Antibody variants against a KaiB domain-containing protein

The target was a KaiB domain-containing protein from Actinomycetes, possibly a single domain of it: MVRDPVAYSFTLYVAGPTERSEAARANLRYLCETRVPGCYEIDVVDVTERPELAEEHRVLATPTVIRHTPPPERRVIGDLESQRSVRALGLPDQGGPPQKRQER

The starting binder was an antibody Fv: VH: EVQLVESGAEVKKPGSSVKVSCKASGYTFTNYSIHWVRQAPGQGLEWMGGISPLYGDAYYAQKFQGRVTITADESTSTAYMELSSLRSEDTAVYYCARGERFDSSRMRVWGQGTTVTVSS VL: QSALTQPASVSGSLGQSVTISCTGTSSDVEYLLQVSWYQQHPGKAPNLMIYETTRASGVSNRFSGSKSGNTASLTISGLQAEDEADYYCSSITSSFTYVFGGGTKLTVL

In silico complex, binder last:
């Protein structure tokens, strides 16, 4: 199979189930499904439950999205409603494609 | 009781530097950021920079990049702001403020302010 | 100029309501992030009133915050004499820095 199983890895830091945090989760999923379908993973961390993880990654505010891969790391504060914040994550333009899974 | 107490008023000449201290008490110093905000006479609030004491990471407004240095001493629970190459327009009240944990834009606790006067 | 635009002044009579706007005007704040509102009386440090749409502890329910797109609003209902002060909005930028609006002087008539 000639396919990268996961090319894009994200962690979304939230502080409980706020409207802005729910928007960030939905927007990030929508963005990944449209630009890198099948080639991403998203981990969601609630800082009220796991503050040590947020401190380890130097999270200053919530919601915050961190793209861990591909390098370099990218960080965006907010819920990804603006095109500026979406561009800051450095995903390919619309139709930027995951490669197809193995053709066999 | 959470408090931030700043150092006393300063009078400086143009071209010199000033270092203002901000001593924190009543909370775990490394869990919260410290911001520095100034206000010239009759003017609005101007964010200068801040620091996360746990990591020692300092962040600066572009306007002050290269002239301001923000540090923290965990052992004394004290943050410092040093502004160099002073000009008359740096005359202002300088505040420190604590940002809330994981929501550092919420500056809930403020120091009393330090007046810095720059005159020739 | 600040990247957050506020009116220089607003006024209202005792018992009325006023609204103070805060609009992001630069690319760094074209979508407002983590908006807070501060009240400042002469000679005093600023006092946090609202963060996002939540009132800070001890703040009267006469104060409310809202946000739509690039504009946040602070509404003060039932104006009282002690509400006369300067009001500042703030936001975190997409570059992880902070900015204050230029401030609004509220006069209670």
């Amino acid at each position: 199979m000639v396919r990268d199983p996961v090319a894009y890895s994200f962690t979304l830091y939230v502080a409980g189930p706020t409207e802005r945090s729910e928007a960030a989760r939905a927007n990030l999923r929508y963005l990944c499904e449209t630009r890198v379908p099948g080639c991403y993973e998203i981990d969601v961390v609630d800082v009220t439950e796991r503050p040590e993880l947020a401190e380890e990654h130097r999270v200053l505010a919530t919601p915050t999205v961190i793209r861990h891969t591909p390098p370099p790391e990218r960080r965006v504060i907010g819920d990804l409603e603006s095109q500026r914040s979406v561009r800051a994550l450095g995903l390919p333009d619309q139709g930027g494609p995951p490669q197809k899974r193995q053709e066999r | 009781e959470v408090q931030l107490v700043e150092s006393g008023a300063e009078v400086k000449k143009p071209g010199s530097s000033v270092k203002v201290s901000c001593k924190a008490s009543g909370y775990t110093f490394t869990n919260y950021s410290i911001h520095w905000v100034r206000q010239a006479p009759g003017q609005g609030l101007e964010w200068m920079g801040g620091i996360s004491p746990l990591y020692g990471d300092a962040y600066y407004a572009q306007k002050f990049q290269g002239r301001v240095t923000i540090t923290a001493d965990e052992s004394t629970s004290t943050a410092y702001m040093e502004l160099s190459s002073l000009r008359s327009e740096d005359t202002a009240v300088y505040y420190c403020a604590r940002g809330e944990r994981f929501d550092s834009s919420r500056m809930r606790v403020w120091g009393q302010g330090t007046t810095v006067t720059v005159s020739s | 100029q600040s990247a957050l635009t506020q009116p220089a002044s607003v006024s209202g009579s005792l018992g009325q309501s006023v609204t103070i706007s805060c609009t992001g005007t630069s690319s760094d704040v074209e979508y407002l992030l983590q908006v807070s509102w501060y009240q400042q009386h002469p000679g005093k440090a600023p006092n946090l009133m609202i963060y996002e749409t939540t009132r800070a502890s001890g703040v009267s329910n006469r104060f409310s915050g809202s946000k739509s797109g690039n504009t946040a609003s602070l509404t003060i209902s039932g104006l009282q004499a002690e509400d006369e002060a300067d009001y500042y909005c703030s936001s975190i930028t997409s570059s992880f820095t902070y900015v204050f609006g230029g401030g609004t002087k509220l006069t209670v008539l």

All structures and binding outcomes described here were computed, not measured. Numbering runs sequentially along each chain; antibody residues are marked heavy or light, and unmarked residues are the target's.

The site centred on the target loop from Arg58 to Thr62. In CDR-H3, heavy Phe102, Asp103 and Ser104 made backbone hydrogen bonds to that loop, while the phenyl ring lay against Val47, Pro51, Ala54 and Glu55. Salt bridges joined heavy Arg101 to Glu55 and heavy Asp57 to Arg58. The light chain covered the strand bearing Arg75 and Ile77 and reached Arg20 and Ser82. This Fv was the first reference, and each design was built on and compared with the reference then current.

With heavy p.Asp57Thr + p.Arg101Phe, predicted affinity decreased sharply. No reliable pose emerged, but neither neutral replacement could keep a salt bridge, so lost charge pairing with Arg58 or Glu55 was a plausible cause.

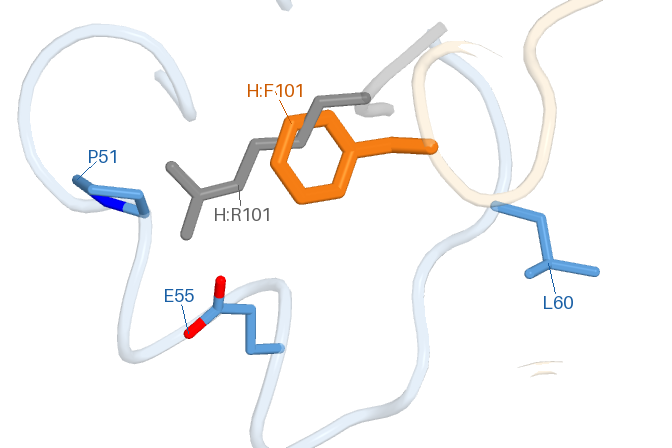
Heavy p.Arg101Phe is laid onto the reference pose near Pro51, Glu55 and Leu60, with the old side chain gray, the new one orange and target residues blue. In every panel, a dashed line is a polar contact in that particular model; some don't hold up in repeat predictions, and the text doesn't count them.

Heavy p.Ser52Ile + p.Ser104Ile greatly improved the modelled interface and became the reference. Heavy Ile104 kept the backbone hydrogen bond to Leu60 and traded the serine's additional bond for packing against that leucine. Heavy Ile52 grazed Leu60 too, where serine had made no steady contact. Heavy Tyr55 gained hydrogen bonds to Arg58 and Val59, while heavy Asp57 let go of Arg58. Burying the leucine among nonpolar groups probably helped, though the mutations were not tested separately.

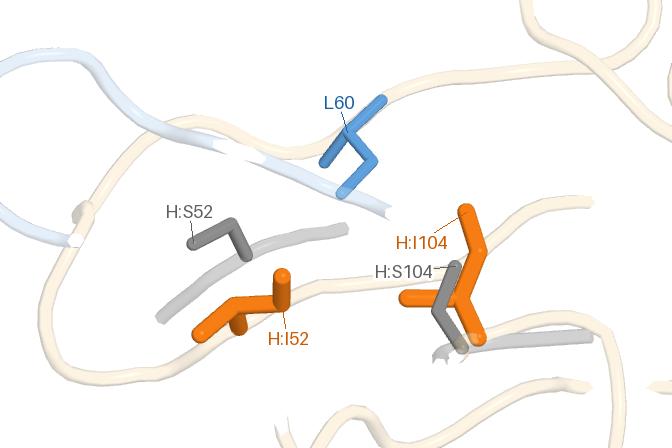
Heavy p.Ser52Ile + p.Ser104Ile is shown with target Leu60.

In CDR-H2, heavy p.Tyr55Phe + p.Gly56Tyr was computed to be strongly unfavorable, and the Fv could not be placed with confidence. Heavy Tyr55 had lain along Glu55 and Arg58 to Leu60, and phenylalanine lacks the hydroxyl for its bond to the Val59 backbone. A large ring may also have fitted poorly where heavy Gly56 had skimmed Arg58.

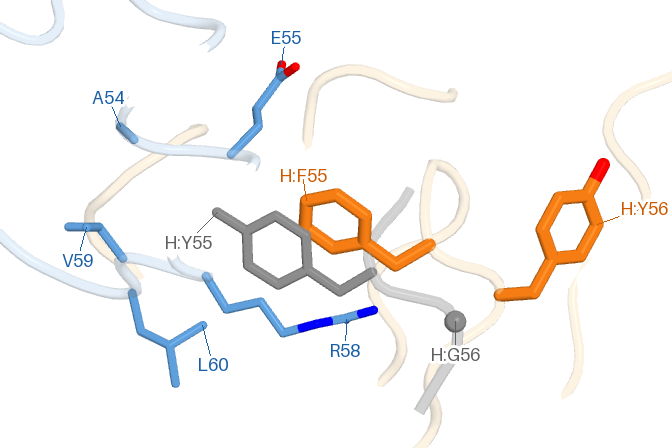
Heavy p.Tyr55Phe + p.Gly56Tyr appears beside target Glu55, Arg58, Val59 and Leu60.

Light p.Glu30Arg + p.Tyr31His left predicted affinity about the same and was not kept. Histidine rested on Ser82 as tyrosine had, and arginine gave up only a faint contact with Arg84. Light Gln34 gained a hydrogen bond to Arg20, with no net benefit.

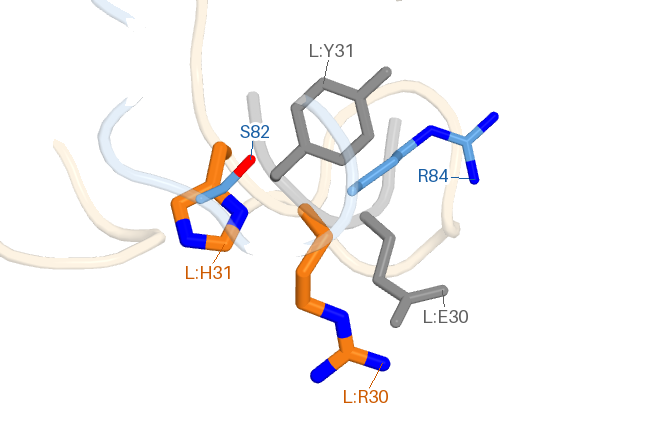
Light p.Glu30Arg + p.Tyr31His is shown with target Ser82 and Arg84.

The modelled interface deteriorated severely with heavy p.Asp103Ile + light p.Phe96Tyr, leaving no dependable pose. Heavy Asp103 had held Leu60 through backbone atoms, so its side chain may have mattered for loop shape. Light Phe96, in CDR-L3, had lain against Arg75 and Ile77, where a hydroxyl might be costly to bury.

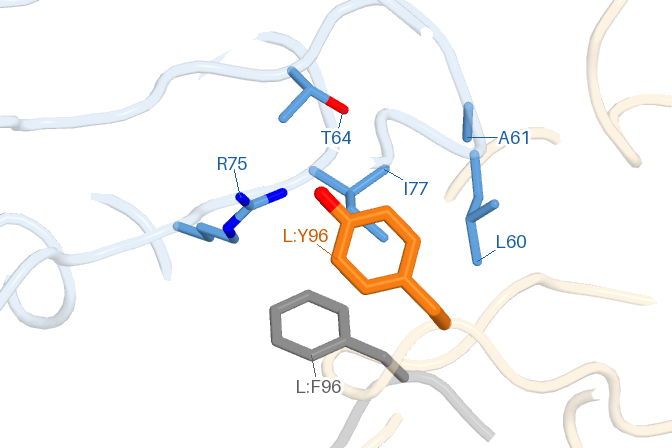
Light p.Phe96Tyr appears among target Leu60, Arg75 and Ile77.

Light p.Tyr31Asn + p.Gln34Leu was computed to be roughly neutral, so the reference stood. Asparagine only brushed Ser82, while leucine kept the packing on Ile77 but lost glutamine's hydrogen bond to the Thr62 backbone. That bond seemed dispensable in this combination.

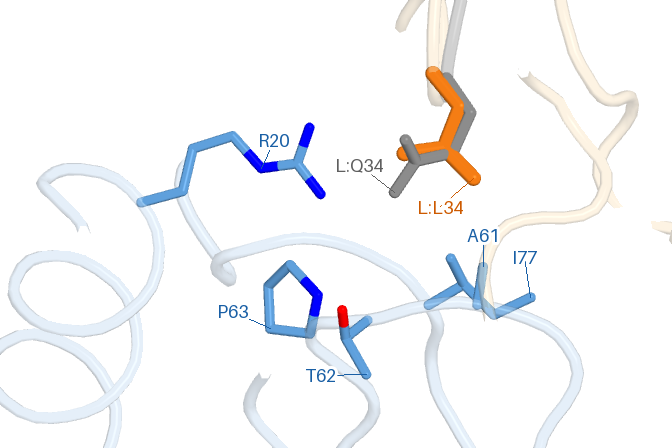
Light p.Gln34Leu is shown near target Arg20, Thr62 and Ile77.

Predicted affinity decreased with heavy p.Gly56Asn + p.Ile104Trp. Tryptophan preserved both the backbone bond and the packing on Leu60, but heavy Tyr59 replaced heavy Tyr55 against that leucine, and heavy Asn56 made no lasting contact. The indole may have crowded the site, or CDR-H2 may have needed glycine's flexibility.

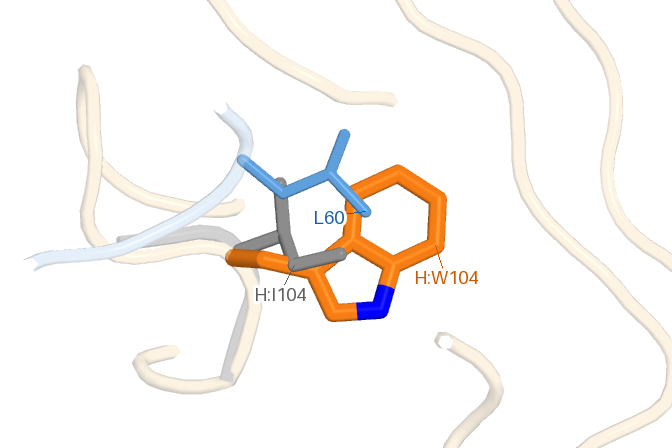
Heavy p.Ile104Trp appears beside target Leu60.

Heavy p.Leu54Thr + p.Phe102Leu caused a large decrease in predicted affinity, and the binding mode became uncertain. Heavy Leu54 had leaned on Glu55, and heavy Phe102 had occupied the largely nonpolar patch formed by Val47, Pro51, Ala54 and Val59. Smaller side chains probably covered these surfaces less well.

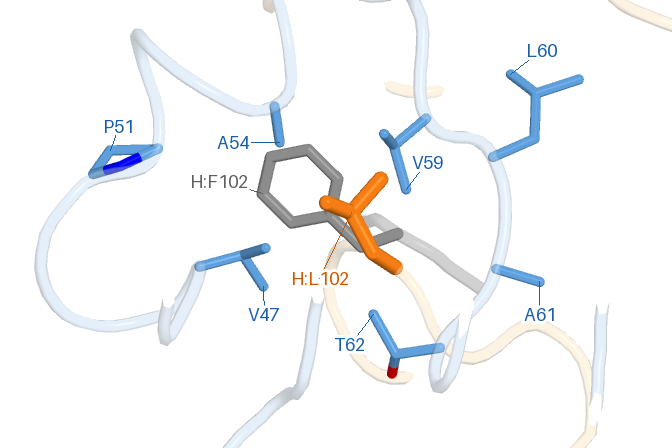
Heavy p.Phe102Leu is shown among target Val47, Pro51, Ala54 and Val59.

Heavy p.Phe102Leu + light p.Phe96Tyr was likewise computed to be very unfavorable, again without a trustworthy pose. The repeat suggested that leucine was a poor substitute for the flat ring, although the light mutation, at the contact with Arg75 and Ile77, could also have been responsible.

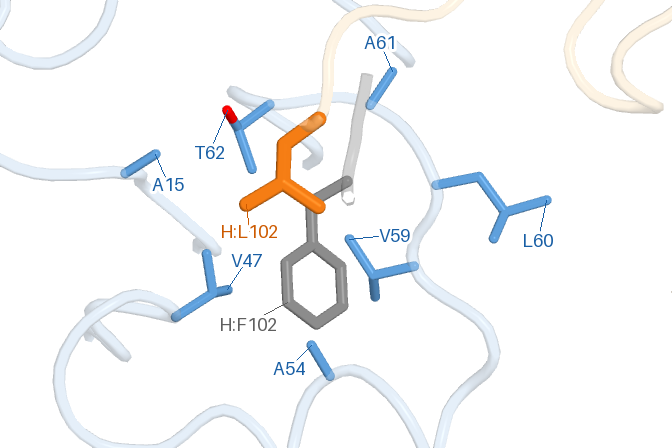
Heavy p.Phe102Leu appears with target Ala15, Val47, Ala54 and Val59.

With heavy p.Phe102Trp + p.Asp103Gly, the modelled interface deteriorated greatly, and new contacts could not be assigned reliably. Tryptophan may have been too large for the patch, and glycine may have loosened the backbone that paired with Leu60 and Thr62.

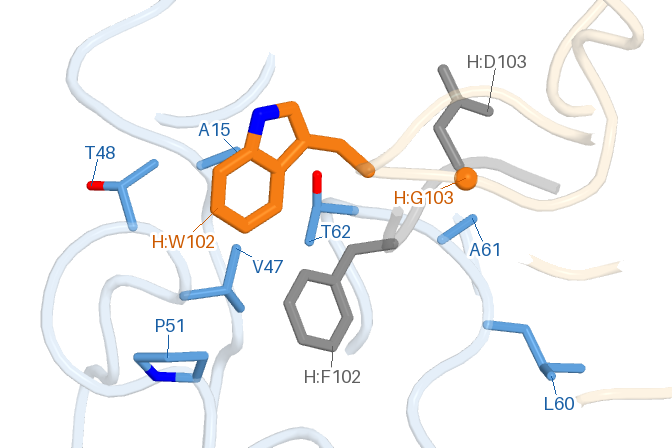
Heavy p.Phe102Trp + p.Asp103Gly is laid onto the reference pose near target Val47, Pro51, Leu60 and Thr62.

Heavy p.Asn31Ser + light p.Tyr31Phe increased predicted affinity, and both mutations were carried forward. Heavy Ser31 grazed Glu55 just as asparagine had, while light Phe31 lost the steady contact with Ser82. Elsewhere, light Phe96 reached Leu60, and light Gln34 and Glu52 made new contacts with Arg20. Those Arg20 contacts had also appeared in neutral designs, so the gain had no clear structural explanation.

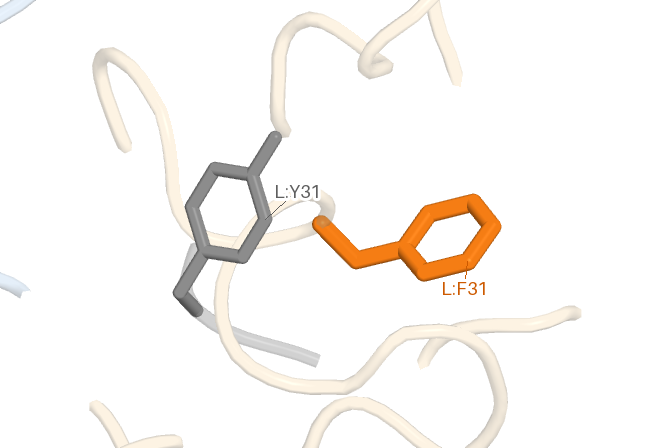
Light p.Tyr31Phe is shown with the old binder laid onto the new pose and no target residue close enough to draw.

For heavy p.Ser31Asn + light p.Leu33Tyr, predicted affinity decreased steeply. The heavy reversion retained its faint contact with Glu55. Light Leu33 had just reached Ile77, whereas tyrosine brushed Arg20, Asp79 and Ser82, and neighbouring light Gln34 lost its hold on Arg20 and Ile77. The bulky ring probably disturbed this part of CDR-L1, though the reversion may have contributed.

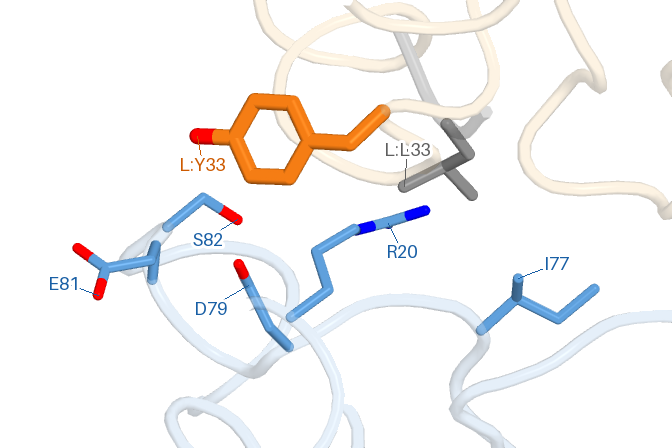
Light p.Leu33Tyr appears near target Arg20, Ile77, Asp79 and Ser82.

Heavy p.Asp57Thr + p.Arg101Ile was computed to be strongly unfavorable and yielded no convincing pose. Heavy Asp57 had no steady target contact in this reference, making the lost salt bridge between heavy Arg101 and Glu55 the likelier cause. An indirect role for the aspartate remained possible.

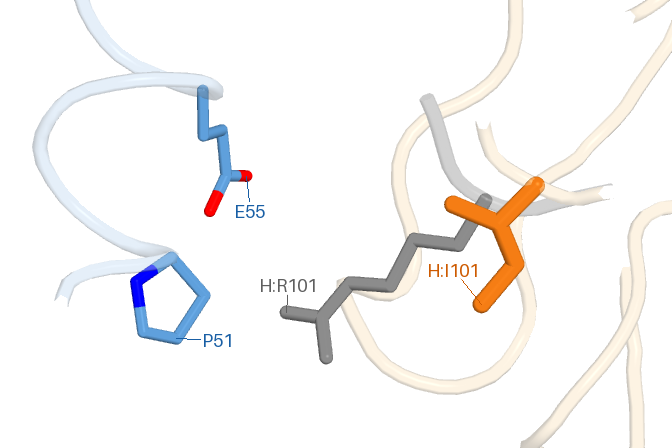
Heavy p.Arg101Ile is shown with target Pro51 and Glu55.

The modelled interface improved with heavy p.Ser31Pro + light p.Leu33Ile, which became the reference. Light Ile33 packed against Ile77 where leucine had only grazed it, and light Phe31 gained contact with Ser85. A beta-branched side chain may have suited the strand better. Heavy Pro31 stayed at the edge of Glu55, so any contribution from it perhaps came from stiffening CDR-H1.

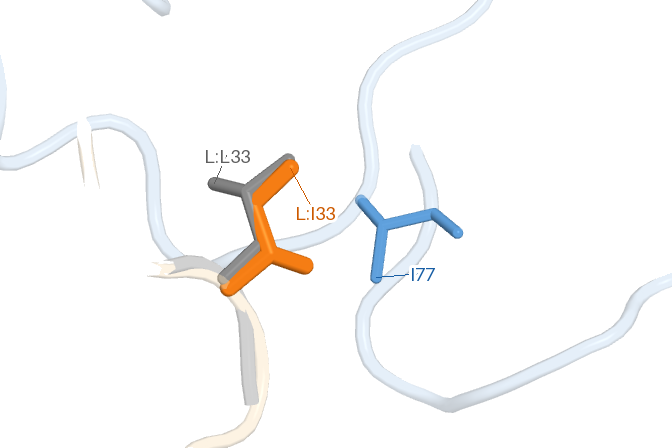
Light p.Leu33Ile appears beside target Ile77.

Heavy p.Arg101Ile + p.Phe102Ile greatly decreased predicted affinity. Heavy Ile101 exchanged the Glu55 salt bridge for packing on Val47 and Thr48. Heavy Ile102 still covered most of the nonpolar patch, but its backbone bond to Thr62 disappeared, as did that from heavy Asp103 to Leu60. Hydrophobic contact apparently could not replace the polar interactions that aligned CDR-H3.

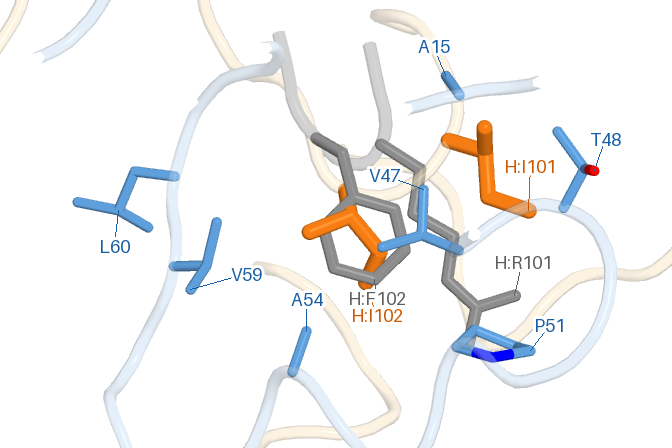
Heavy p.Arg101Ile + p.Phe102Ile is shown among target Val47, Thr48, Pro51, Ala54 and Val59.

Light p.Phe31Gln + p.Phe96Tyr was computed to be unfavorable. Glutamine hydrogen-bonded to Ser82 but lost the ring's contacts with Arg84 and Ser85. Tyrosine bonded to the Ile77 backbone and shifted from Arg75 to Val76. The new hydrogen bonds presumably did not repay the lost packing and the cost of stripping water from polar groups.

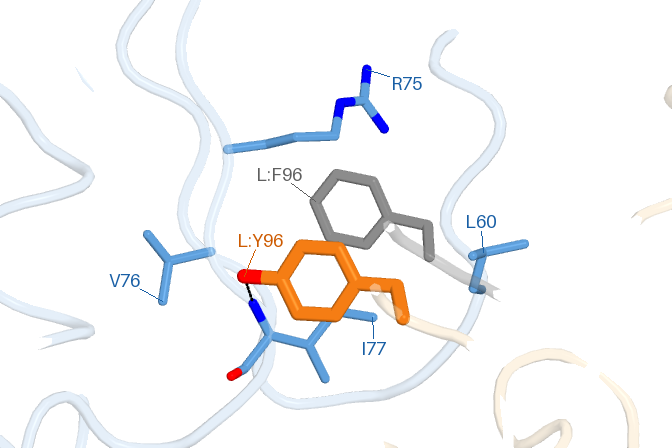
Light p.Phe96Tyr appears with target Leu60, Arg75, Val76 and Ile77.

With heavy p.Arg106Glu + light p.Phe31Asn, the modelled interface deteriorated. Light Asn31 kept only Ser82; Arg84 left light Glu30 for light Ser27, Asp28 and Ser94; and light Gln34 lost Arg20 and Ala61. Asparagine had been tolerated earlier in place of tyrosine, but here it replaced a more extensively packed ring. Heavy position 106 had no steady target contact in either form, so any effect of its charge reversal was probably indirect.

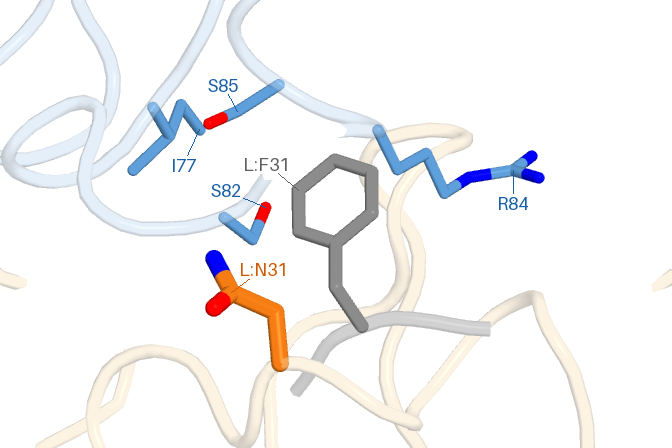
Light p.Phe31Asn is shown near target Ile77, Ser82, Arg84 and Ser85.

The best design overall differed from the start by heavy p.Asn31Pro + p.Ser52Ile + p.Ser104Ile and light p.Tyr31Phe + p.Leu33Ile. It had a confidently modelled interface and much higher predicted affinity: VH: EVQLVESGAEVKKPGSSVKVSCKASGYTFTPYSIHWVRQAPGQGLEWMGGIIPLYGDAYYAQKFQGRVTITADESTSTAYMELSSLRSEDTAVYYCARGERFDISRMRVWGQGTTVTVSS VL: QSALTQPASVSGSLGQSVTISCTGTSSDVEFLIQVSWYQQHPGKAPNLMIYETTRASGVSNRFSGSKSGNTASLTISGLQAEDEADYYCSSITSSFTYVFGGGTKLTVL

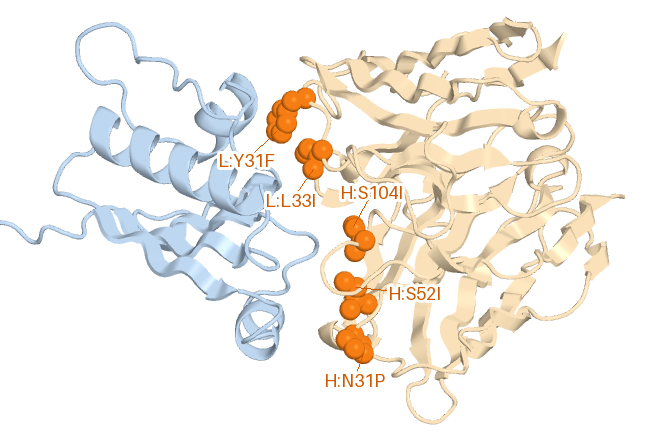
The final complex is shown with the target pale blue, the binder pale orange and side chains that differ from the start as orange spheres.

The predictions favored a binder whose heavy residues 102 to 104 paired backbone to backbone with Leu60 and Thr62, with heavy Phe102 on the nonpolar patch, heavy Arg101 opposite Glu55 and heavy Tyr55 bonded to the target loop. They also favored medium-sized hydrophobic side chains around Leu60 and Ile77, supplied by isoleucines at heavy 52, heavy 104 and light 33. Phenylalanine suited light 96 over the strand and light 31 beside Ser82 to Ser85. Because mutations came in pairs, these individual preferences remained inferences. On that evidence, the changes to avoid were removing the charge at heavy 101, resizing heavy 102, replacing heavy Gly56 or Asp103, putting bulky aromatics at heavy 104 or light 33, and trading ring packing for new hydrogen bonds.